# Tuning an antibody Fv against a bacterial target

The target is the protein listed as uncultured bacterium extrachromosomal DNA RGI00060.

Target sequence: MENNSFNYEIVEHIGTLKQAGNITTELNIISFNGGEPKYDLRKWDKPANRMYKGISLSKEEIKTLKDLLNEIKL

Starting Fv, with heavy (H:) and light (L:) chains each numbered sequentially: VH: EVQLVQSGAEVKKPGESLKISCKGSGYKISRYAPGWVRQMPGEGLEWLGIIITYYDETKYSPSFQGQVTISVDKSINTAYLHWSSLKASDTAMYFCARATIRISGSDIAFHIKNPWGQGTLVTVSS VL: EIQMTQSPSTLSASVGDRVTITCRASQSVSNWLAWYQQKPGKAPKLLIYKASTLESGVPSRFSASGSGTEFTLTISGLQPDDFATYYCQQEYYSDIAFGQGTKVEIK

Co-folded model of the target and the binder:
Amino acid sequence: MENNSFNYEIVEHIGTLKQAGNITTELNIISFNGGEPKYDLRKWDKPANRMYKGISLSKEEIKTLKDLLNEIKL
Amino acid sequence: EVQLVQSGAEVKKPGESLKISCKGSGYKISRYAPGWVRQMPGEGLEWLGIIITYYDETKYSPSFQGQVTISVDKSINTAYLHWSSLKASDTAMYFCARATIRISGSDIAFHIKNPWGQGTLVTVSS
Amino acid sequence: EIQMTQSPSTLSASVGDRVTITCRASQSVSNWLAWYQQKPGKAPKLLIYKASTLESGVPSRFSASGSGTEFTLTISGLQPDDFATYYCQQEYYSDIAFGQGTKVEIK
């Protein structure tokens, strides 16, 4: 890895689930270090745009999550 | 599928204000970083600026800082380029496009995506 | 302030020719370089990103290579649709910069 060069591309900002002060919970499509884009559910520290806790899901995983969520009465 | 449709050509006089638009379809402008590129007659491409809609952050080219305003109206999926006082040197073709951002530490870079808008010709003459 | 310099400024070619356009950056942009095609009166179209990756729908006669400060775009077997102006653009720094363009004209 060149130059301590962690990087990511926000391929699509799908939306913000919640904002609480400087912390947002967001769903994005992210490519990490030029990798295949994945769905990323994550908290962020604004305005620094620092990644906090999150999980990246494959397209197959997000599709399964969608089906499971549709089964839940909210 | 994805389309960016710009407002029609404009003929203006120096000192007049102008706001041109770029309406997106097939995607949500709130998910991307819309921006503007100028092409003066017979010349190459110059970027003006980009607004990262979801960060509420605008980056202008130093050459255009303070000369134009870039904004977004998410409710109608439209980006704008606005002059408060046009100059004859503003005569050009103006294109809109959308970008994604890449982040490395504190550095941000932009990746411009297809398609672009069709262009808006702005003519400013006395 | 990064400068992107293309050569040649204009080239004349015939259908079927192999043409090569070069782009030089004043400082390294790694492999973060894009190529665009623009026809008169039309918007630019992204052809290649990340130095060598073809955008979806771009014909395979287009190819590109390079890294650092030196980049090339090659059209193998020039077609009538390829007569246009081509621009390089760096994607490494936040200050977006285009090359001045290379016009490919029919001979």
């Amino acid at each position: 890895m060149e130059n301590n060069s962690f990087n990511y591309e926000i391929v699509e900002h799908i939306g913000t689930l919640k904002q609480a002060g400087n912390i947002t919970t967001e769903l994005n499509i992210i490519s990490f270090n030029g990798g295949e884009p994945k769905y990323d559910l994550r908290k962020w520290d604004k305005p620094a745009n620092r990644m906090y806790k999150g999980i990246s899901l494959s397209k197959e995983e997000i599709k399964t999550l969608k089906d499971l969520l549709n089964e839940i009465k909210l | 599928e994805v389309q960016l449709v710009q407002s029609g050509a404009e003929v203006k006089k120096p000192g007049e204000s102008l706001k041109i638009s770029c309406k997106g379809s097939g995607y949500k402008i709130s998910r991307y970083a819309p921006g503007w590129v100028r092409q003066m007659p017979g010349e190459g491409l110059e970027w003006l600026g980009i607004i990262i809609t979801y960060y509420d952050e605008t980056k202008y080219s130093p050459s255009f800082q303070g000369q134009v305003t870039i904004s977004v109206d998410k409710s109608i999926n439209t980006a704008y380029l606005h002059w408060s006082s046009l100059k004859a040197s503003d005569t050009a073709m103006y294109f809109c496009a959308r970008a994604t951002i890449r982040i490395s530490g504190s550095d941000i870079a932009f990746h411009i995506k297809n398609p672009w808008g069709q262009g808006t010709l702005v003519t400013v003459s006395s | 302030e990064i400068q992107m310099t293309q050569s040649p400024s204009t080239l004349s070619a015939s259908v079927g020719d192999r043409v090569t356009i070069t782009c030089r950056a004043s400082q390294s942009v790694s492999n973060w370089l894009a190529w665009y095609q623009q026809k008169p009166g039309k918007a630019p179209k992204l052809l290649i990103y990340k130095a060598s990756t073809l955008e979806s729908g771009v014909p395979s006669r287009f190819s590109a290579s390079g890294s650092g400060t030196e980049f090339t775009l090659t059209i193998s077997g020039l077609q009538p649709d390829d007569f246009a102006t081509y621009y390089c653009q760096q994607e490494y720094y936040s200050d977006i910069a285009f090359g001045q363009g290379t016009k490919v004209e029919i001979k």

All structures and binding outcomes here are computed predictions, and none has been checked by experiment.

## The CDR-H2 tyrosines and the CDR-H3 tip

The first variant changes H:Tyr55 to Ser and H:Gly105 to Ile, and predicted affinity falls sharply. In the starting design, which remains the baseline, the tyrosine rests against target Lys46 and Asn49, while the glycine grazes target Phe6. The variant cannot be placed reliably on the target. Losing the ring or crowding the loop could be responsible, but the pair does not separate these effects.

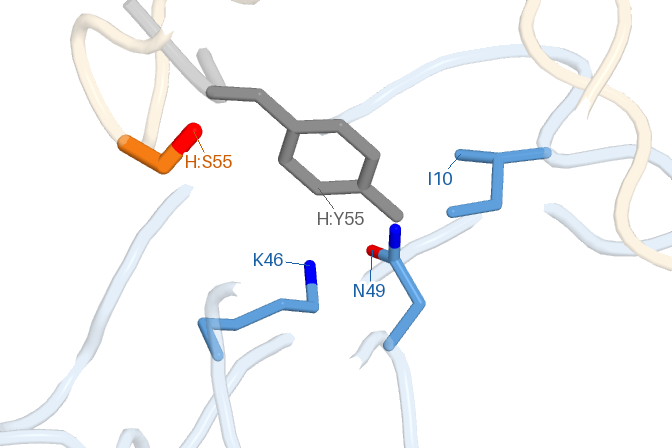
H:Tyr55 to Ser near target Ile10, Lys46 and Asn49, with the old side chain gray, the new one orange and the target's residues blue. Here and below, any dashes link polar atoms that lie close in one sampled model; the text follows the consensus of the predictions, so the two can differ.

Changing H:Ile103 to Phe is predicted to be harmful. Both residues lie against target Tyr8 and share a backbone hydrogen bond with it. The larger ring also reaches target Ile10 and Asn49, but H:Ile101 loses its own packing against that isoleucine. The phenylalanine seems to gain its contacts at a neighbor's expense.

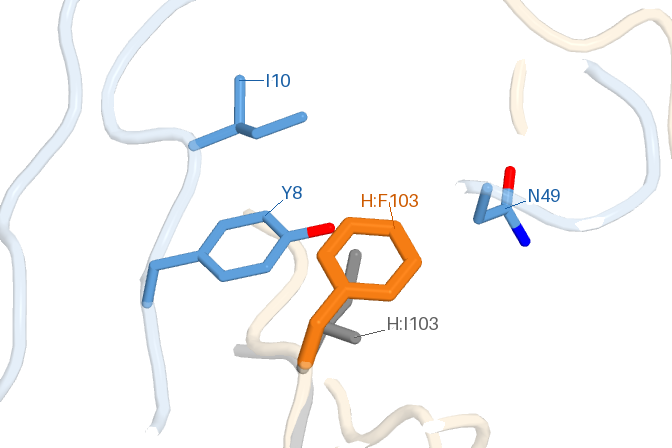
H:Ile103 to Phe, with target Tyr8, Ile10 and Asn49.

With H:Tyr54 to Asp, predicted affinity falls steeply. The tyrosine covers target Ile10 and His13, whereas the aspartate variant has no dependable binding pose. A short, charged side chain is probably a poor substitute for an aromatic face beside a hydrophobic residue.

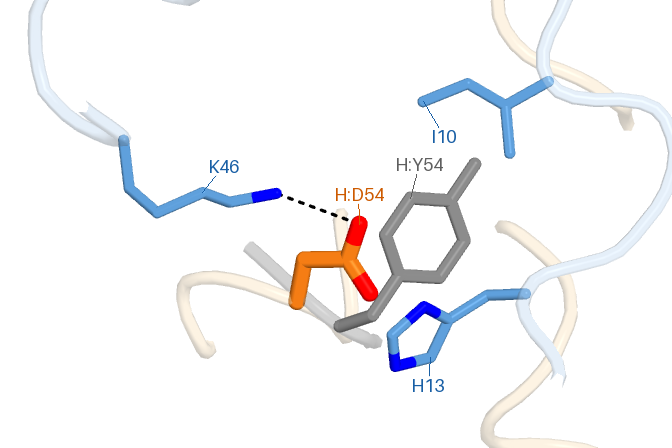
H:Tyr54 to Asp, with target Ile10, His13 and Lys46.

Pairing H:Ser104 to Lys with H:Gly105 to Ala is predicted to be very harmful. The original residues only brush target Phe6, and the serine also skims target Asn7, yet replacing them leaves the complex uncertain. Such light contacts explain little. The loop may need small residues here, or a backbone shape that glycine adopts easily.

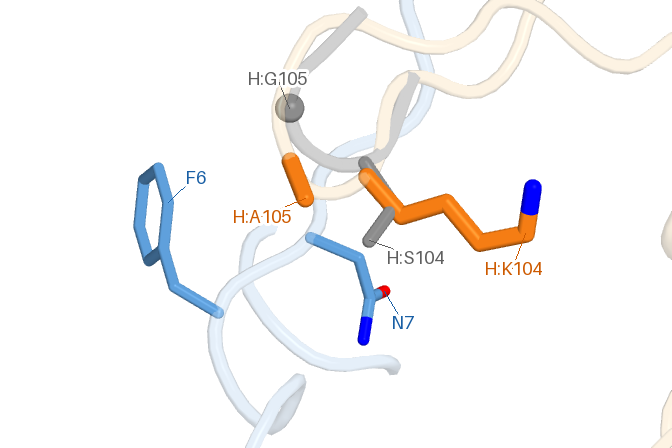
H:Ser104 to Lys and H:Gly105 to Ala, beside target Phe6 and Asn7.

## CDR-L3 and the flanks of CDR-H3

The next variant combines L:Tyr92 to Asn with L:Ile96 to Val, and predicted affinity rises. Neither position holds a steady contact with the target before or after. Elsewhere, H:Tyr32 gains a hydrogen bond to target Glu12, H:Ser104 settles against target Asn7, and L:Lys50 hydrogen-bonds to the backbone of target Gly34, although H:Tyr55 loses its packing with target Lys46. The benefit looks indirect, perhaps a small shift in how the loops sit. Both changes enter the baseline.

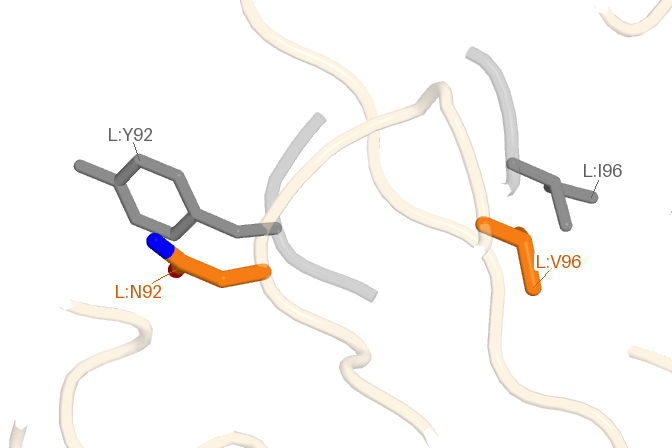
L:Tyr92 to Asn and L:Ile96 to Val, with no target residue close enough to draw.

Changing H:His111 to Arg lowers predicted affinity against this new baseline. The histidine leans on target Glu9, and the arginine forms a salt bridge with it instead. However, the existing bridge from H:Lys113 to that glutamate disappears. The added positive charge apparently competes for an acid that already has a partner.

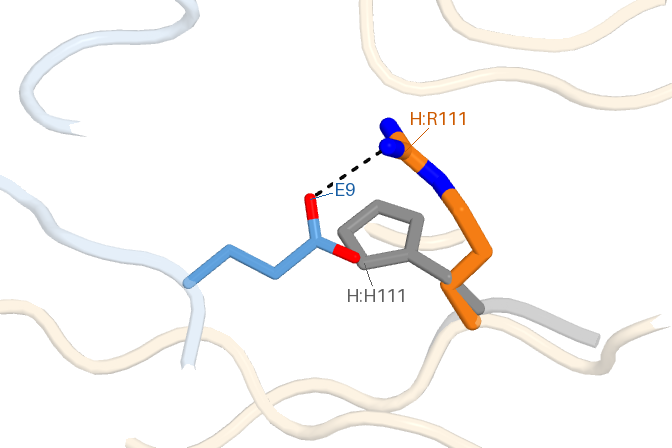
H:His111 to Arg, beside target Glu9.

Together, H:Ile101 to Glu and H:Ser106 to Asp are predicted to be very harmful. The isoleucine sits against target Ile10 and pairs with its backbone, while the glutamate only skims target Tyr8 through Ile10. Position H:106 has no stable contact either way. H:Arg98 gains a hydrogen bond to the backbone of target Val11, but H:Tyr54 comes off target Ile10 and H:Tyr32 loses its bond to target Glu12. A likely cause is the charge placed in a hydrophobic cluster on an already acidic strand, though the aspartate may contribute.

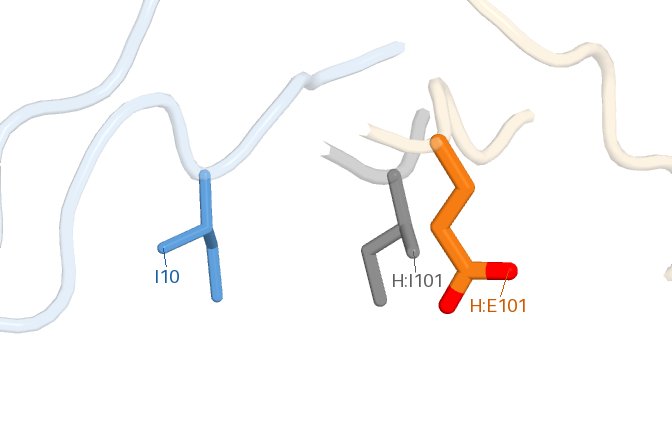
H:Ile101 to Glu, beside target Ile10.

## The heavy-chain loops along the target strand

Predicted affinity falls when H:Arg31 to Ile is combined with H:Ile103 to Val. The arginine forms a salt bridge with target Glu12 and lies along target Glu12, His13 and Ile14. Isoleucine keeps only the packing with the glutamate and a backbone hydrogen bond to the histidine. The valine preserves its position's contacts with target Tyr8, but H:Ile101 loses its packing with target Ile10, as it does with phenylalanine at H:103. H:Tyr32 also loses its hydrogen bond, while H:Tyr55 gains contact with target Ile10 and Lys46. Either change could account for the decline.

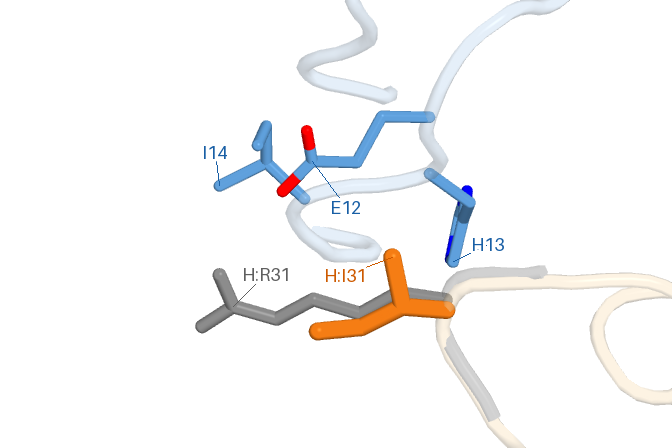
H:Arg31 to Ile, with target Glu12, His13 and Ile14.

On its own, H:Tyr54 to Asn causes a large fall in predicted affinity. Asparagine still touches target His13 but no longer covers target Ile10. H:Tyr55 picks up packing with target Lys46 and a hydrogen bond to target Asn49, while the hydrogen bonds from H:Tyr32 and L:Lys50 vanish. Since neutral asparagine and charged aspartate both fare badly, the missing ring is a better explanation than charge alone.

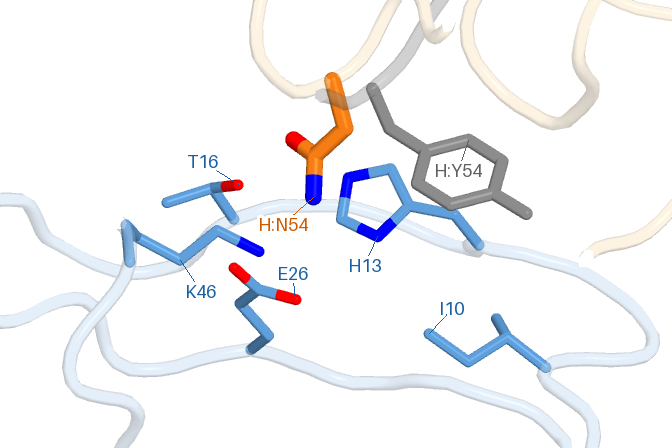
H:Tyr54 to Asn, with target Ile10, His13, Thr16, Glu26 and Lys46.

The combination of H:Ala33 to Pro and L:Thr53 to Ser is predicted to be helpful. Neither site engages the target steadily in either form, but H:Arg31 adds a hydrogen bond to the backbone of target Ile14. Proline restricts the backbone and might hold CDR-H1 in a useful shape, although its effect cannot be separated from the serine's. Both are carried into the baseline.

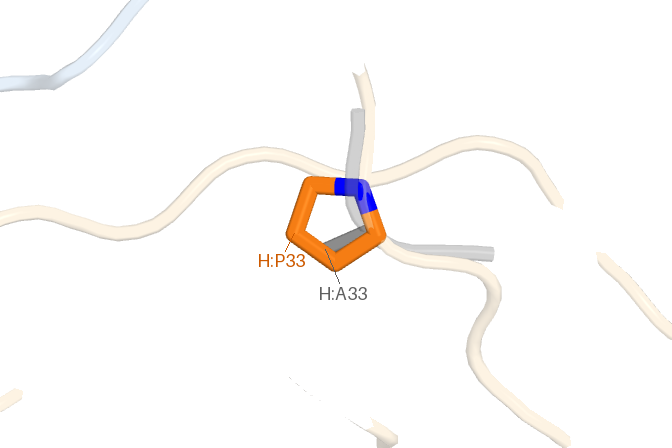
H:Ala33 to Pro, with no target residue near enough to show.

Changing H:Thr100 to Tyr along with H:Ser104 to Asp sends predicted affinity far below the baseline. The threonine hydrogen-bonds to target Glu9 and fits against it and target Val11. The serine now touches target Met1 and Asn7 and bonds to the backbone of target Phe6. No trustworthy pose emerges for the variant. Tyrosine may be too bulky, and aspartate lacks the hydroxyl with which serine can donate a hydrogen bond.

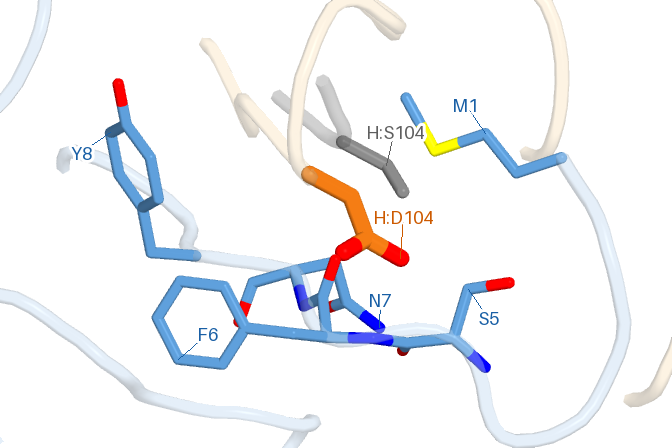
H:Ser104 to Asp, laid onto the earlier design's pose, with target Met1, Ser5, Phe6, Asn7 and Tyr8.

The single change H:Arg31 to Glu is predicted to be severely harmful. In the baseline, the arginine engages target Glu12 through Ile14 by packing, hydrogen bonding and its salt bridge. With glutamate, the Fv has no convincing placement. The simplest reading is that attraction to target Glu12 has turned into repulsion.

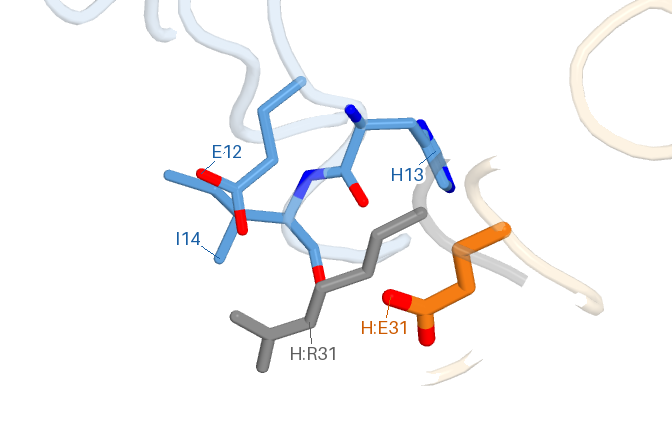
H:Arg31 to Glu, laid onto the earlier design's pose, with target Glu12, His13 and Ile14.

For H:Thr100 to Asn plus H:Ser104 to Asn, predicted affinity falls a long way. H:Asn100 keeps the same kinds of contact with target Glu9 and Val11. H:Asn104 stays against target Asn7 and hydrogen-bonds to target Ser5, but gives up target Met1 and the backbone of target Phe6. H:Arg98 and H:His111 gain hydrogen bonds to the target, while H:Arg31 loses its bond to target Ile14. These exchanges do not readily explain so large a loss.

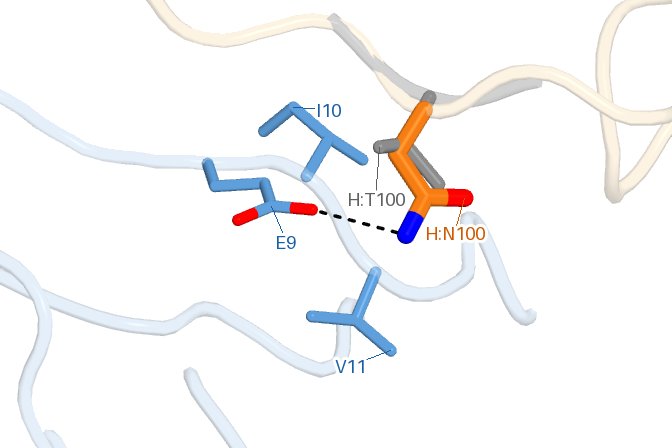
H:Thr100 to Asn, with target Glu9, Ile10 and Val11.

A variant carrying H:Ser30 to Leu and H:Arg31 to Asn has lower predicted affinity. Position H:30 merely grazes target His13 with either side chain. H:Asn31 keeps the packing and backbone pairing with that histidine but loses the contacts with target Glu12 and Ile14, including the salt bridge. The leucine's role is unresolved, but every replacement at H:31 is consistent with a preference for a long, positive side chain.

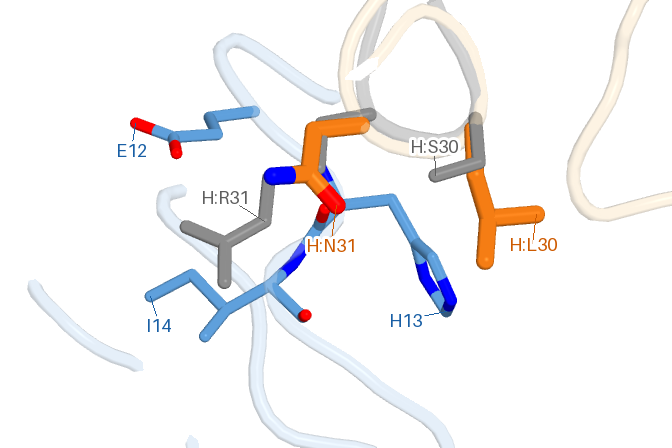
H:Arg31 to Asn and H:Ser30 to Leu, with target Glu12, His13 and Ile14.

With H:Pro34 to Val, predicted affinity rises, and the change joins the baseline. Neither residue makes a lasting target contact. H:Tyr55 gains a hydrogen bond to target Glu26 and leaves target Asn49, while H:Arg31 loses its bond to the backbone of target Ile14. Valine may support the base of CDR-H1 better and so reposition nearby loops, though the contacts do not establish this.

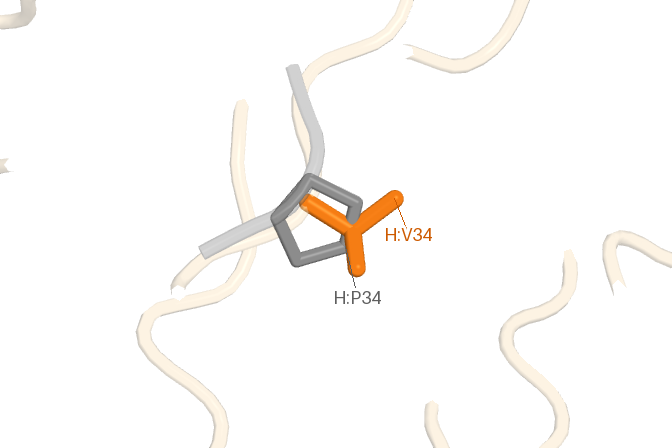
H:Pro34 to Val, with no target residue close enough to draw.

## The interface as a whole

The best design carries H:Ala33 to Pro, H:Pro34 to Val, L:Thr53 to Ser, L:Tyr92 to Asn and L:Ile96 to Val. Its predicted affinity is far above the starting design's, and its interface is modelled with confidence.

Final sequences: VH: EVQLVQSGAEVKKPGESLKISCKGSGYKISRYPVGWVRQMPGEGLEWLGIIITYYDETKYSPSFQGQVTISVDKSINTAYLHWSSLKASDTAMYFCARATIRISGSDIAFHIKNPWGQGTLVTVSS VL: EIQMTQSPSTLSASVGDRVTITCRASQSVSNWLAWYQQKPGKAPKLLIYKASSLESGVPSRFSASGSGTEFTLTISGLQPDDFATYYCQQENYSDVAFGQGTKVEIK

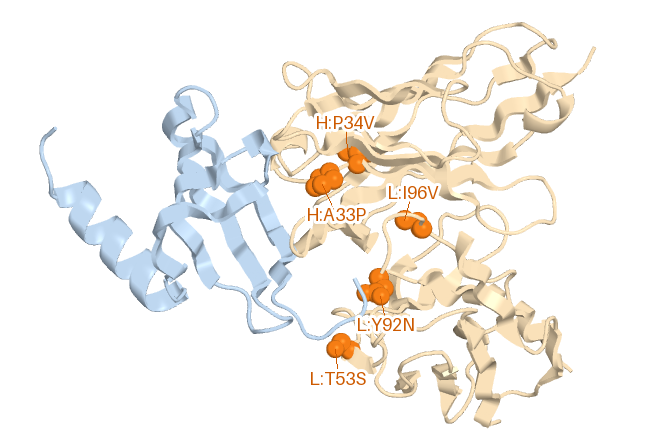
The final complex, with the target pale blue, the binder pale orange and the side chains that differ from the start as orange spheres.

The predictions favor a binder that follows the target's strand from Tyr8 to Ile14, with H:Ile103, H:Ile101 and H:Arg31 pairing backbone to backbone with target Tyr8, Ile10 and His13, respectively. Around target Tyr8 and Ile10, they prefer those branched hydrophobic isoleucines and the aromatic ring of H:Tyr54. The target's acids suit positive partners backed by hydroxyl groups: H:Arg31 and H:Tyr32 for Glu12, and H:Lys113 and H:Thr100 for Glu9.

At the margins, H:Tyr55 meets target Glu26 and Lys46, L:Lys50 bonds to target Gly34, and L:Asn92 now reaches target Met1. Small residues appear preferable at H:100, H:104 and H:105, although that evidence comes only from paired changes.

The predictions argue against adding acids facing this strand, shrinking H:Tyr54, or introducing larger residues that take over a neighbor's contact. They favor keeping the main contact residues and exploring the supporting positions around them, since every gain comes from sites with no steady target contact at the time of the change.